# Nanobody design against a bacterial ribulose-phosphate 3-epimerase

Target, bacterial ribulose-phosphate 3-epimerase: MSQILPSIFGADLLHLQKEIDFLESRNTQILHVDLMDGNFVNNIAFGPNQIKAMKEASVMIFDVHMMLKEPEKHIDDVIDTGAEMISVHYESTPHVHSVIQKIKKAGRKAGVVINPGTPETVLTYLLDDIDYILIMTINPGQPGQSFITKSIDKIKATKQLIGSRPIQIEVDGGVNKEIAKECKEAGADLIVVGGALFSDNREASYSELKQAII

Starting nanobody, numbered sequentially along its chain: QVQLVESGGGLVQAGGSLRLSCAASGSIKNLYAMGWYRQAPGKQRELVAAIYRTGLTEYADSVKGRFTISRGNAKNTVYLQMNSLSVEDTAVYYCAAAPKFTLGQLPTEDDFGYWGQGTQVTVSS

Computed backbone of the complex, before any changes:
């Protein structure tokens, strides 16, 4: 059963408590939270102290997406936020297996992220250690991008690679209600949506997104 | 480190109602789910209802439409409103709590790591 994960970066950043309250009033289970360092990607947003503050003000499950160069330097601070789901980019460190083990040892769900150009086969020796895979369907950190249609093939290939393992497939980037349906049909379980959800009529937009993946 | 204390059990005639309460104390900040299990004599323990930190609720088929799980304003108390009771509802009712989030599936009985001592509900004909 698939679900929509709102990306808080797409919300009104001046009124985060109001956005959290809205999402909770719509029975949102998991909030997607980007952590970008301006080095691995061209954006800077939600430092660990701000993530911790939001986590303390929310009942939602936090899905922290670490877009950091050398994430091993910051993983302890991210764990300390209380986030239940923590993902790191395969491309961000030669030590991704070690970072995953640290997340698991802390009792958190561990995810590995792959960029559009990274084949899913790089995950072969991580499959027994991860709880979910985040497939980027745009290049991370750059605004104004459209969904990369070849990502549908990668979602399907990742589903086959996983086999019967209890691993969830997450997708993030350029998703609207039509694309959300395609991603679900391809095998995506967790579908991150930002701008398409936080439009002027966000209540209707969110309801339409949920309906598209039933 | 979590203590669960049930109350509200007792004897009730068939067709009647009872409200069970469960108060949690200790390290409760990050409990993922709280709920009620029951065990009738000679039967296996079964889920009755659960409420998740996010507000999602789950019910056994045998109680849907008759029982309602809810959370108190302080979020450390869970209630089970039991209406239209029948003799088949006679059991010891246990409050239970799951300390950890599960991804991709709802918690199973084994994920409920904290248990109360139970409260008897007896429905007379």
């Amino acid at each position: 059963m698939s679900q929509i994960l709102p990306s808080i970066f797409g919300a009104d950043l001046l009124h985060l408590q109001k956005e959290i309250d809205f999402l909770e009033s719509r029975n949102t289970q998991i909030l997607h939270v980007d952590l970008m360092d301006g080095n691995f990607v061209n954006n800077i947003a939600f430092g660990p102290n701000q993530i911790k503050a939001m986590k303390e003000a929310s009942v939602m499950i936090f899905d922290v997406h670490m877009m950091l160069k050398e994430p091993e330097k910051h993983i302890d601070d991210v764990i300390d936020t209380g986030a239940e789901m923590i993902s790191v980019h395969y491309e961000s460190t030669p030590h991704v297996h070690s970072v995953i083990q640290k997340i698991k040892k802390a009792g958190r769900k561990a995810g590995v992220v792959i960029n559009p150009g990274t084949p899913e086969t790089v995950l072969t020796y991580l499959l027994d250690d991860i709880d979910y895979i985040l497939i980027m369907t745009i290049n991370p950190g750059q605004p104004g991008q459209s969904f990369i249609t070849k990502s549908i093939d990668k979602i399907k290939a990742t589903k086959q690679l996983i086999g019967s393992r209890p691993i969830q497939i997450e997708v993030d980037g350029g998703v609207n209600k039509e694309i959300a349906k395609e991603c679900k049909e391809a095998g995506a379980d967790l579908i991150v949506v930002g701008g398409a959800l936080f439009s002027d009529n966000r209540e209707a937009s969110y309801s339409e997104l949920k309906q598209a993946i039933i | 480190q979590v203590q669960l204390v049930e109350s509200g059990g007792g004897l009730v005639q068939a067709g009647g109602s009872l409200r069970l309460s469960c108060a949690a104390s200790g390290s409760i900040k990050n409990l993922y789910a709280m709920g009620w299990y029951r065990q009738a004599p000679g039967k296996q323990r079964e889920l009755v209802a659960a409420i998740y930190r996010t507000g999602l609720t789950e019910y056994a088929d045998s109680v849907k439409g008759r029982f309602t799980i809810s959370r108190g304003n302080a979020k450390n108390t869970v209630y089970l409103q039991m209406n239209s009771l029948s003799v088949e509802d006679t059991a010891v009712y246990y409050c239970a709590a799951a300390p950890k989030f599960t991804l991709g599936q709802l918690p199973t009985e084994d994920d409920f790591g904290y248990w109360g001592q139970g409260t008897q509900v007896t429905v007379s004909s």

Every structure and change in binding described here comes from computation rather than measurement.

## Across the CDR loops

Q: In round 1, is Leu103Ser expected to increase the binder's affinity for the target?

A: No, a large decrease is expected. Leu103, in the binder's CDR3, rests against target Met85, Lys109, Asp131, Tyr132 and Gln168, mostly strand residues. With serine, the binder cannot be placed reliably. A small polar side chain probably cannot cover the nonpolar surface these residues offer. The starting sequence remains the working design.

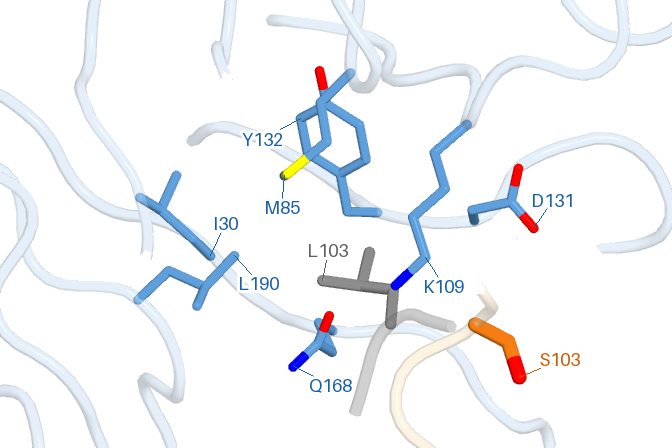
Leu103Ser, with the old side chain in gray, the new one in orange, and target residues including Met85, Lys109 and Tyr132 in blue. These views use one predicted model apiece and draw its polar contacts as dashes; the text counts only contacts that most of the models share.

Q: Would Leu31Phe be worth keeping for binding?

A: Yes, predicted binding improves greatly. Neither side chain at this CDR1 position makes a lasting contact with the target, so contacts do not explain the gain. The ring might help settle the binder's own loops. Leu31Phe enters the working design.

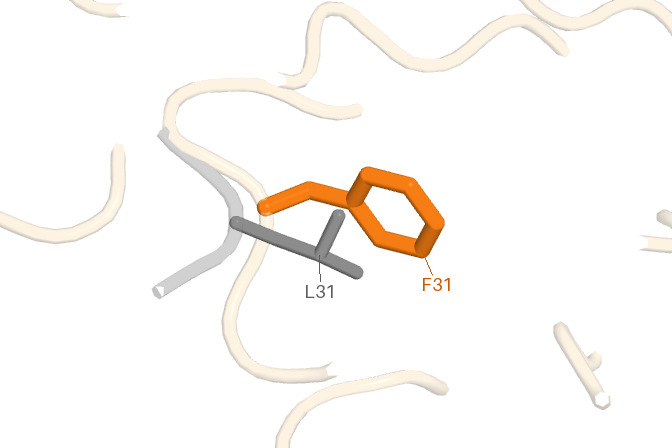
Leu31Phe, with no target residue near enough to draw.

Q: Does Lys29Arg+Asn30Lys+Gly104Phe+Asp110Glu weaken or strengthen the binder's grip?

A: It greatly weakens the modelled grip. Beforehand, CDR3's Gly104 grazes target Gln168, while binder Lys29 and Asn30 in CDR1 and Asp110 in CDR3 have no stable target contact. Afterward, no dependable pose emerges. Exchanging glycine for a bulky ring is the most drastic change chemically, but this round cannot single out a cause. The set is dropped.

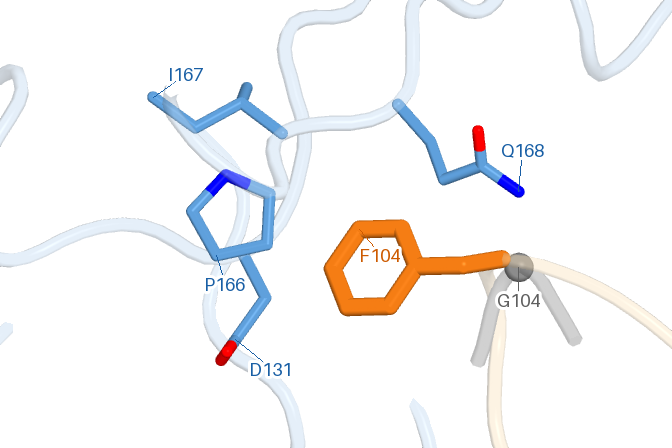
Gly104Phe beside target Asp131, Pro166, Ile167 and Gln168.

## CDR2 and target Gln29

Q: What consequence does Thr54Asn have for binding?

A: Predicted binding becomes much weaker. Binder Thr54 both hydrogen-bonds to and lies against Gln29, in a target loop. With asparagine, the binder's placement is uncertain. Asparagine can also form hydrogen bonds, so the loss suggests that threonine's particular reach or its methyl group matters. Thr54 stays.

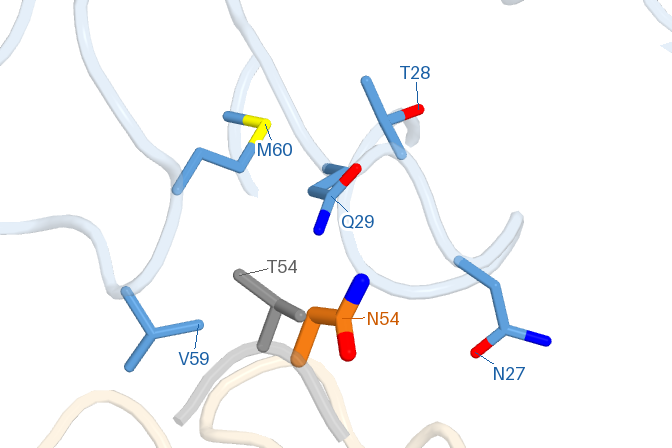
Thr54Asn near target Thr28, Gln29 and Val59.

Q: Does the nanobody bind better with Tyr52Leu?

A: Yes, it is predicted to bind better. Binder Tyr52 has no persistent target contact, whereas leucine just reaches target Gln29. So faint a touch hardly explains the gain, though the smaller side chain may let CDR2 sit more comfortably. Tyr52Leu joins Leu31Phe in the working design.

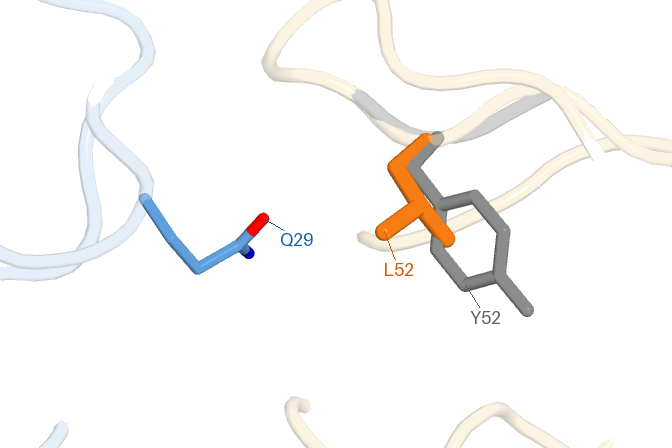
Tyr52Leu beside target Gln29.

Q: Is Leu56Thr expected to raise affinity?

A: No, a decrease is expected. Binder Leu56 only brushes target Gln29, and threonine forms a hydrogen bond to it. A new hydrogen bond need not be a net gain: both partners must give up bonds to water, which may be the cost here. Leu56 is retained.

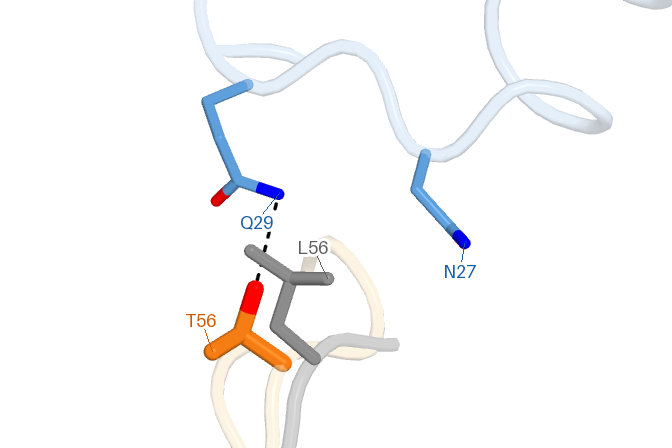
Leu56Thr with target Asn27 and Gln29.

## The target's strands and neighboring loops

Q: If Arg53Gly+Leu56Ile+Phe101Leu+Leu103Ile were adopted, would it be worth keeping?

A: No, computed binding declines sharply. In the working design, binder Arg53 forms a salt bridge with target Glu84 and leans on target Val59, hydrogen-bonding to its backbone, despite the like charge of target Lys55 nearby. Binder Phe101 nestles against target Ile61, Glu84, Met85 and Lys109. Binder Leu103 covers the adjoining patch, and Leu56 skims target Gln29.

The variant has no trustworthy pose. Glycine cannot make the salt bridge and leucine lacks phenylalanine's broad face, but the effects of the individual replacements cannot be separated here. None is kept.

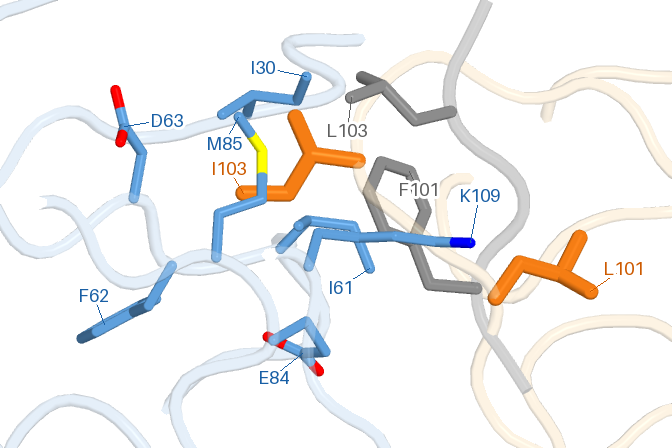
Leu103Ile and Phe101Leu, laid onto the earlier design's pose, near target Ile61, Glu84, Met85 and Lys109.

Q: Does Leu103Ile alone weaken or strengthen the grip?

A: It weakens the predicted grip by a wide margin. Isoleucine still meets target Met85, Lys109, Tyr132 and Gln168, losing Asp131 and gaining Leu190. Elsewhere, binder Thr54 picks up contact with target Val59. These shifts do not obviously account for so large a loss. The two side chains are equal in size and similarly nonpolar, so isoleucine's branching next to the backbone may fit poorly. Leu103 stays.

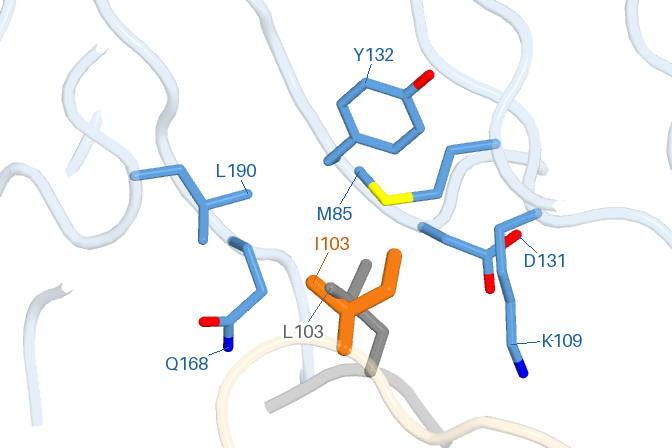
Leu103Ile among target Met85, Lys109, Asp131, Tyr132, Gln168 and Leu190.

## CDR1

Q: What does Asn30Lys do to binding?

A: Essentially nothing, according to the prediction. Neither asparagine nor lysine at this binder position holds a contact with the target, so the added charge presumably finds no partner. The working design keeps Asn30.

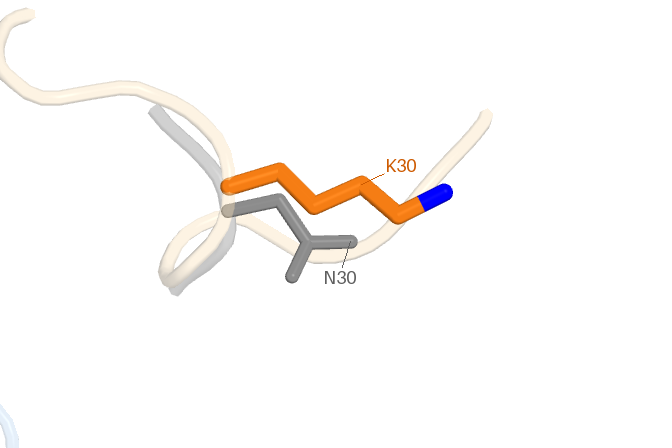
Asn30Lys, with no target residue close enough to show.

Q: Does the binder hold the target better with Lys29Arg?

A: No, modelled binding is about the same. Binder Lys29 has no regular partner on the target, while arginine hydrogen-bonds to the backbone of target Ser58 and rests on Val59. These contacts may only just repay the cost of pinning down a long, flexible side chain. The replacement is not carried forward.

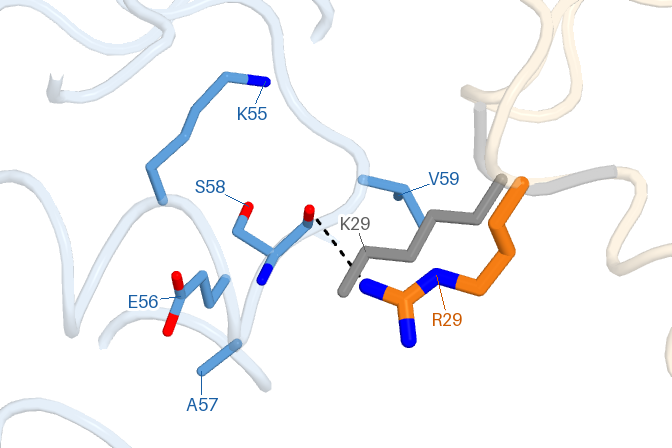
Lys29Arg near target Lys55, Ser58 and Val59.

## CDR3 and its neighbors

Q: Is Leu103Val expected to increase affinity?

A: No, a large drop is expected. Leucine's packing around target Met85 and Tyr132 gives way to a complex with no reliable arrangement. Valine is shorter and, like isoleucine, branches next to the backbone. Taken together, serine, isoleucine and valine suggest that this site needs leucine's shape as well as its nonpolar character. Leu103 remains.

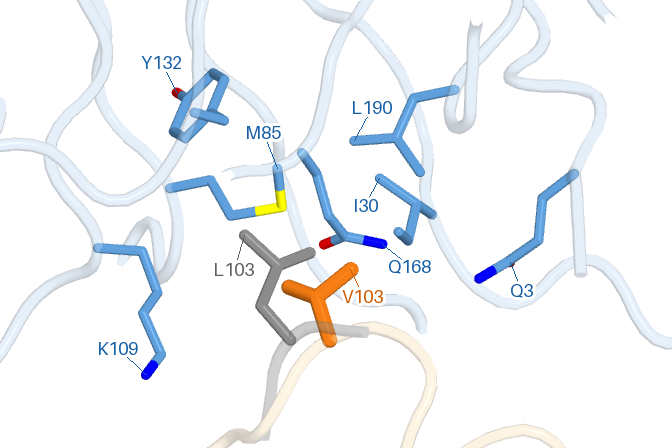
Leu103Val with target Met85, Lys109, Tyr132 and Gln168.

Q: Would Gly104Thr be worth adopting?

A: No, predicted binding falls steeply. Binder Gly104 lightly touches target Gln168, and threonine keeps no consistent target contact. That small loss seems insufficient as an explanation. Glycine may instead permit a backbone turn that positions neighboring Leu103, which would also fit the round containing Gly104Phe. Glycine stays.

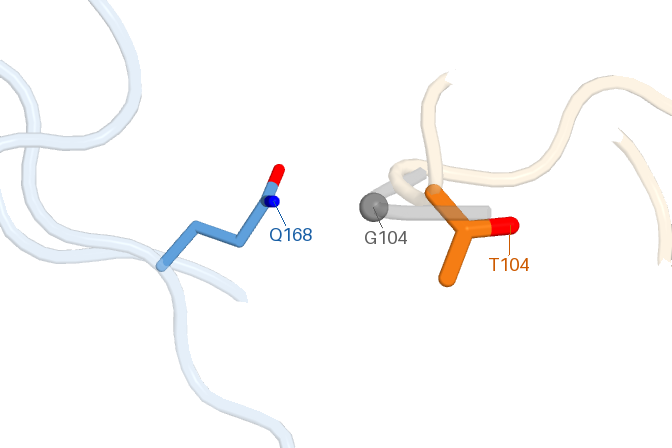
Gly104Thr beside target Gln168.

Q: Does Lys29Arg+Ala98Asn+Thr102Ile+Gly113Asp loosen or tighten the grip?

A: Neither; the computed grip is essentially unchanged. None of these binder positions, one in CDR1 and the rest in CDR3, engages the target steadily before or after. Even Arg29 lacks the contacts it makes as a lone replacement, which suggests they are easily lost. The set is not kept.

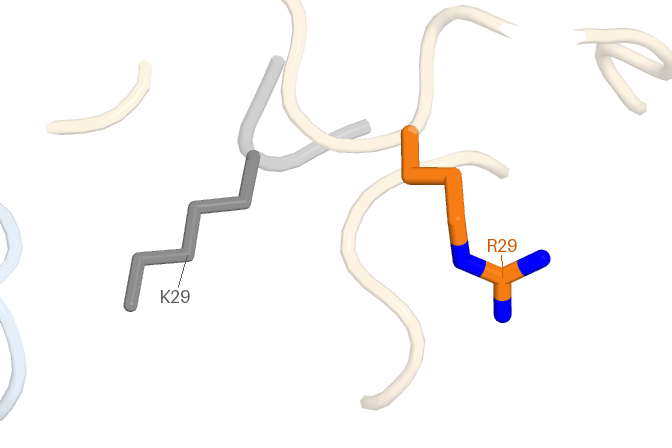
Lys29Arg, with the old binder laid onto the new pose and no target residue near enough to draw.

Q: What consequence does Thr57Leu+Glu58Asp+Gln105Arg+Gly113Asp have for binding?

A: Binding is predicted to become stronger. Binder positions 57 and 58 in CDR2 and 105 and 113 in CDR3 make no sustained target contact in either version, leaving the gain unexplained. An indirect effect on loop shape is possible, but no single replacement can take the credit. All four enter the working design.

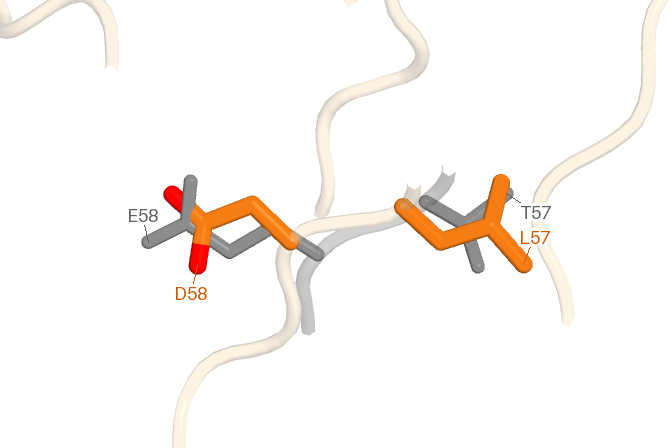
Thr57Leu and Glu58Asp, with no target residue within drawing range.

Q: Does the nanobody bind better with Phe101Glu?

A: No, it is predicted to bind far worse. The ring of binder Phe101 lies against target Ile61, Glu84, Met85 and Lys109, and with glutamate no convincing pose is found. Although it could in principle pair with target Lys109, glutamate probably sacrifices nonpolar packing and brings a like charge toward target Glu84. Phe101 stays.

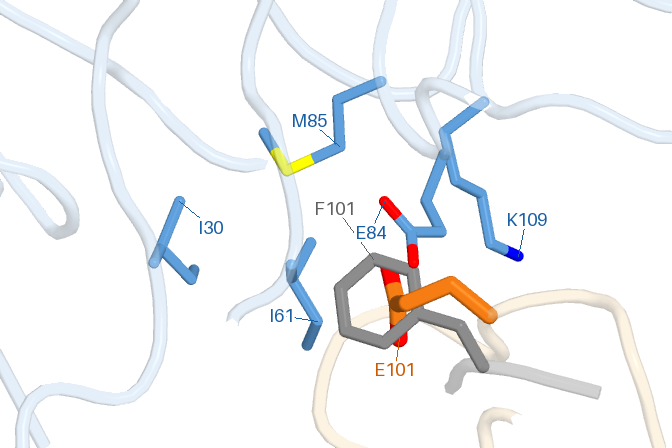
Phe101Glu among target Ile30, Ile61, Glu84, Met85 and Lys109.

## The whole interface

The best design carries Leu31Phe+Tyr52Leu+Thr57Leu+Glu58Asp+Gln105Arg+Gly113Asp. It is predicted to bind far better than the starting nanobody, and its interface is modelled with confidence.

Its sequence: QVQLVESGGGLVQAGGSLRLSCAASGSIKNFYAMGWYRQAPGKQRELVAAILRTGLLDYADSVKGRFTISRGNAKNTVYLQMNSLSVEDTAVYYCAAAPKFTLGRLPTEDDFDYWGQGTQVTVSS

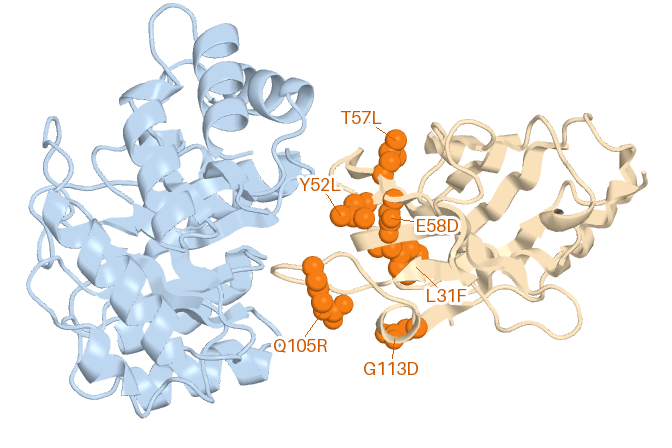
The final complex, with the target in pale blue, the binder in pale orange, and side chains that differ from the start as orange spheres.

The predictions favor keeping the central contacts and varying their surroundings. Every gain comes from positions with little or no target contact, including phenylalanine at binder position 31 and leucine at 52.

In CDR3, they favor aromatic Phe101 and leucine specifically at 103, side by side over target Met85 and Lys109, followed by glycine at 104. In CDR2, they favor hydrogen-bonding Thr54 and nonpolar Leu56 against target Gln29. Binder Arg53 supplies a positive charge for target Glu84, and binder Tyr32 packs against target Ile61, although the former is never replaced alone and the latter never at all.

The changes to avoid in the binder, by these predictions, are a negative charge at 101, a shorter or differently branched side chain at 103, added bulk at 104, asparagine at 54 and threonine at 56.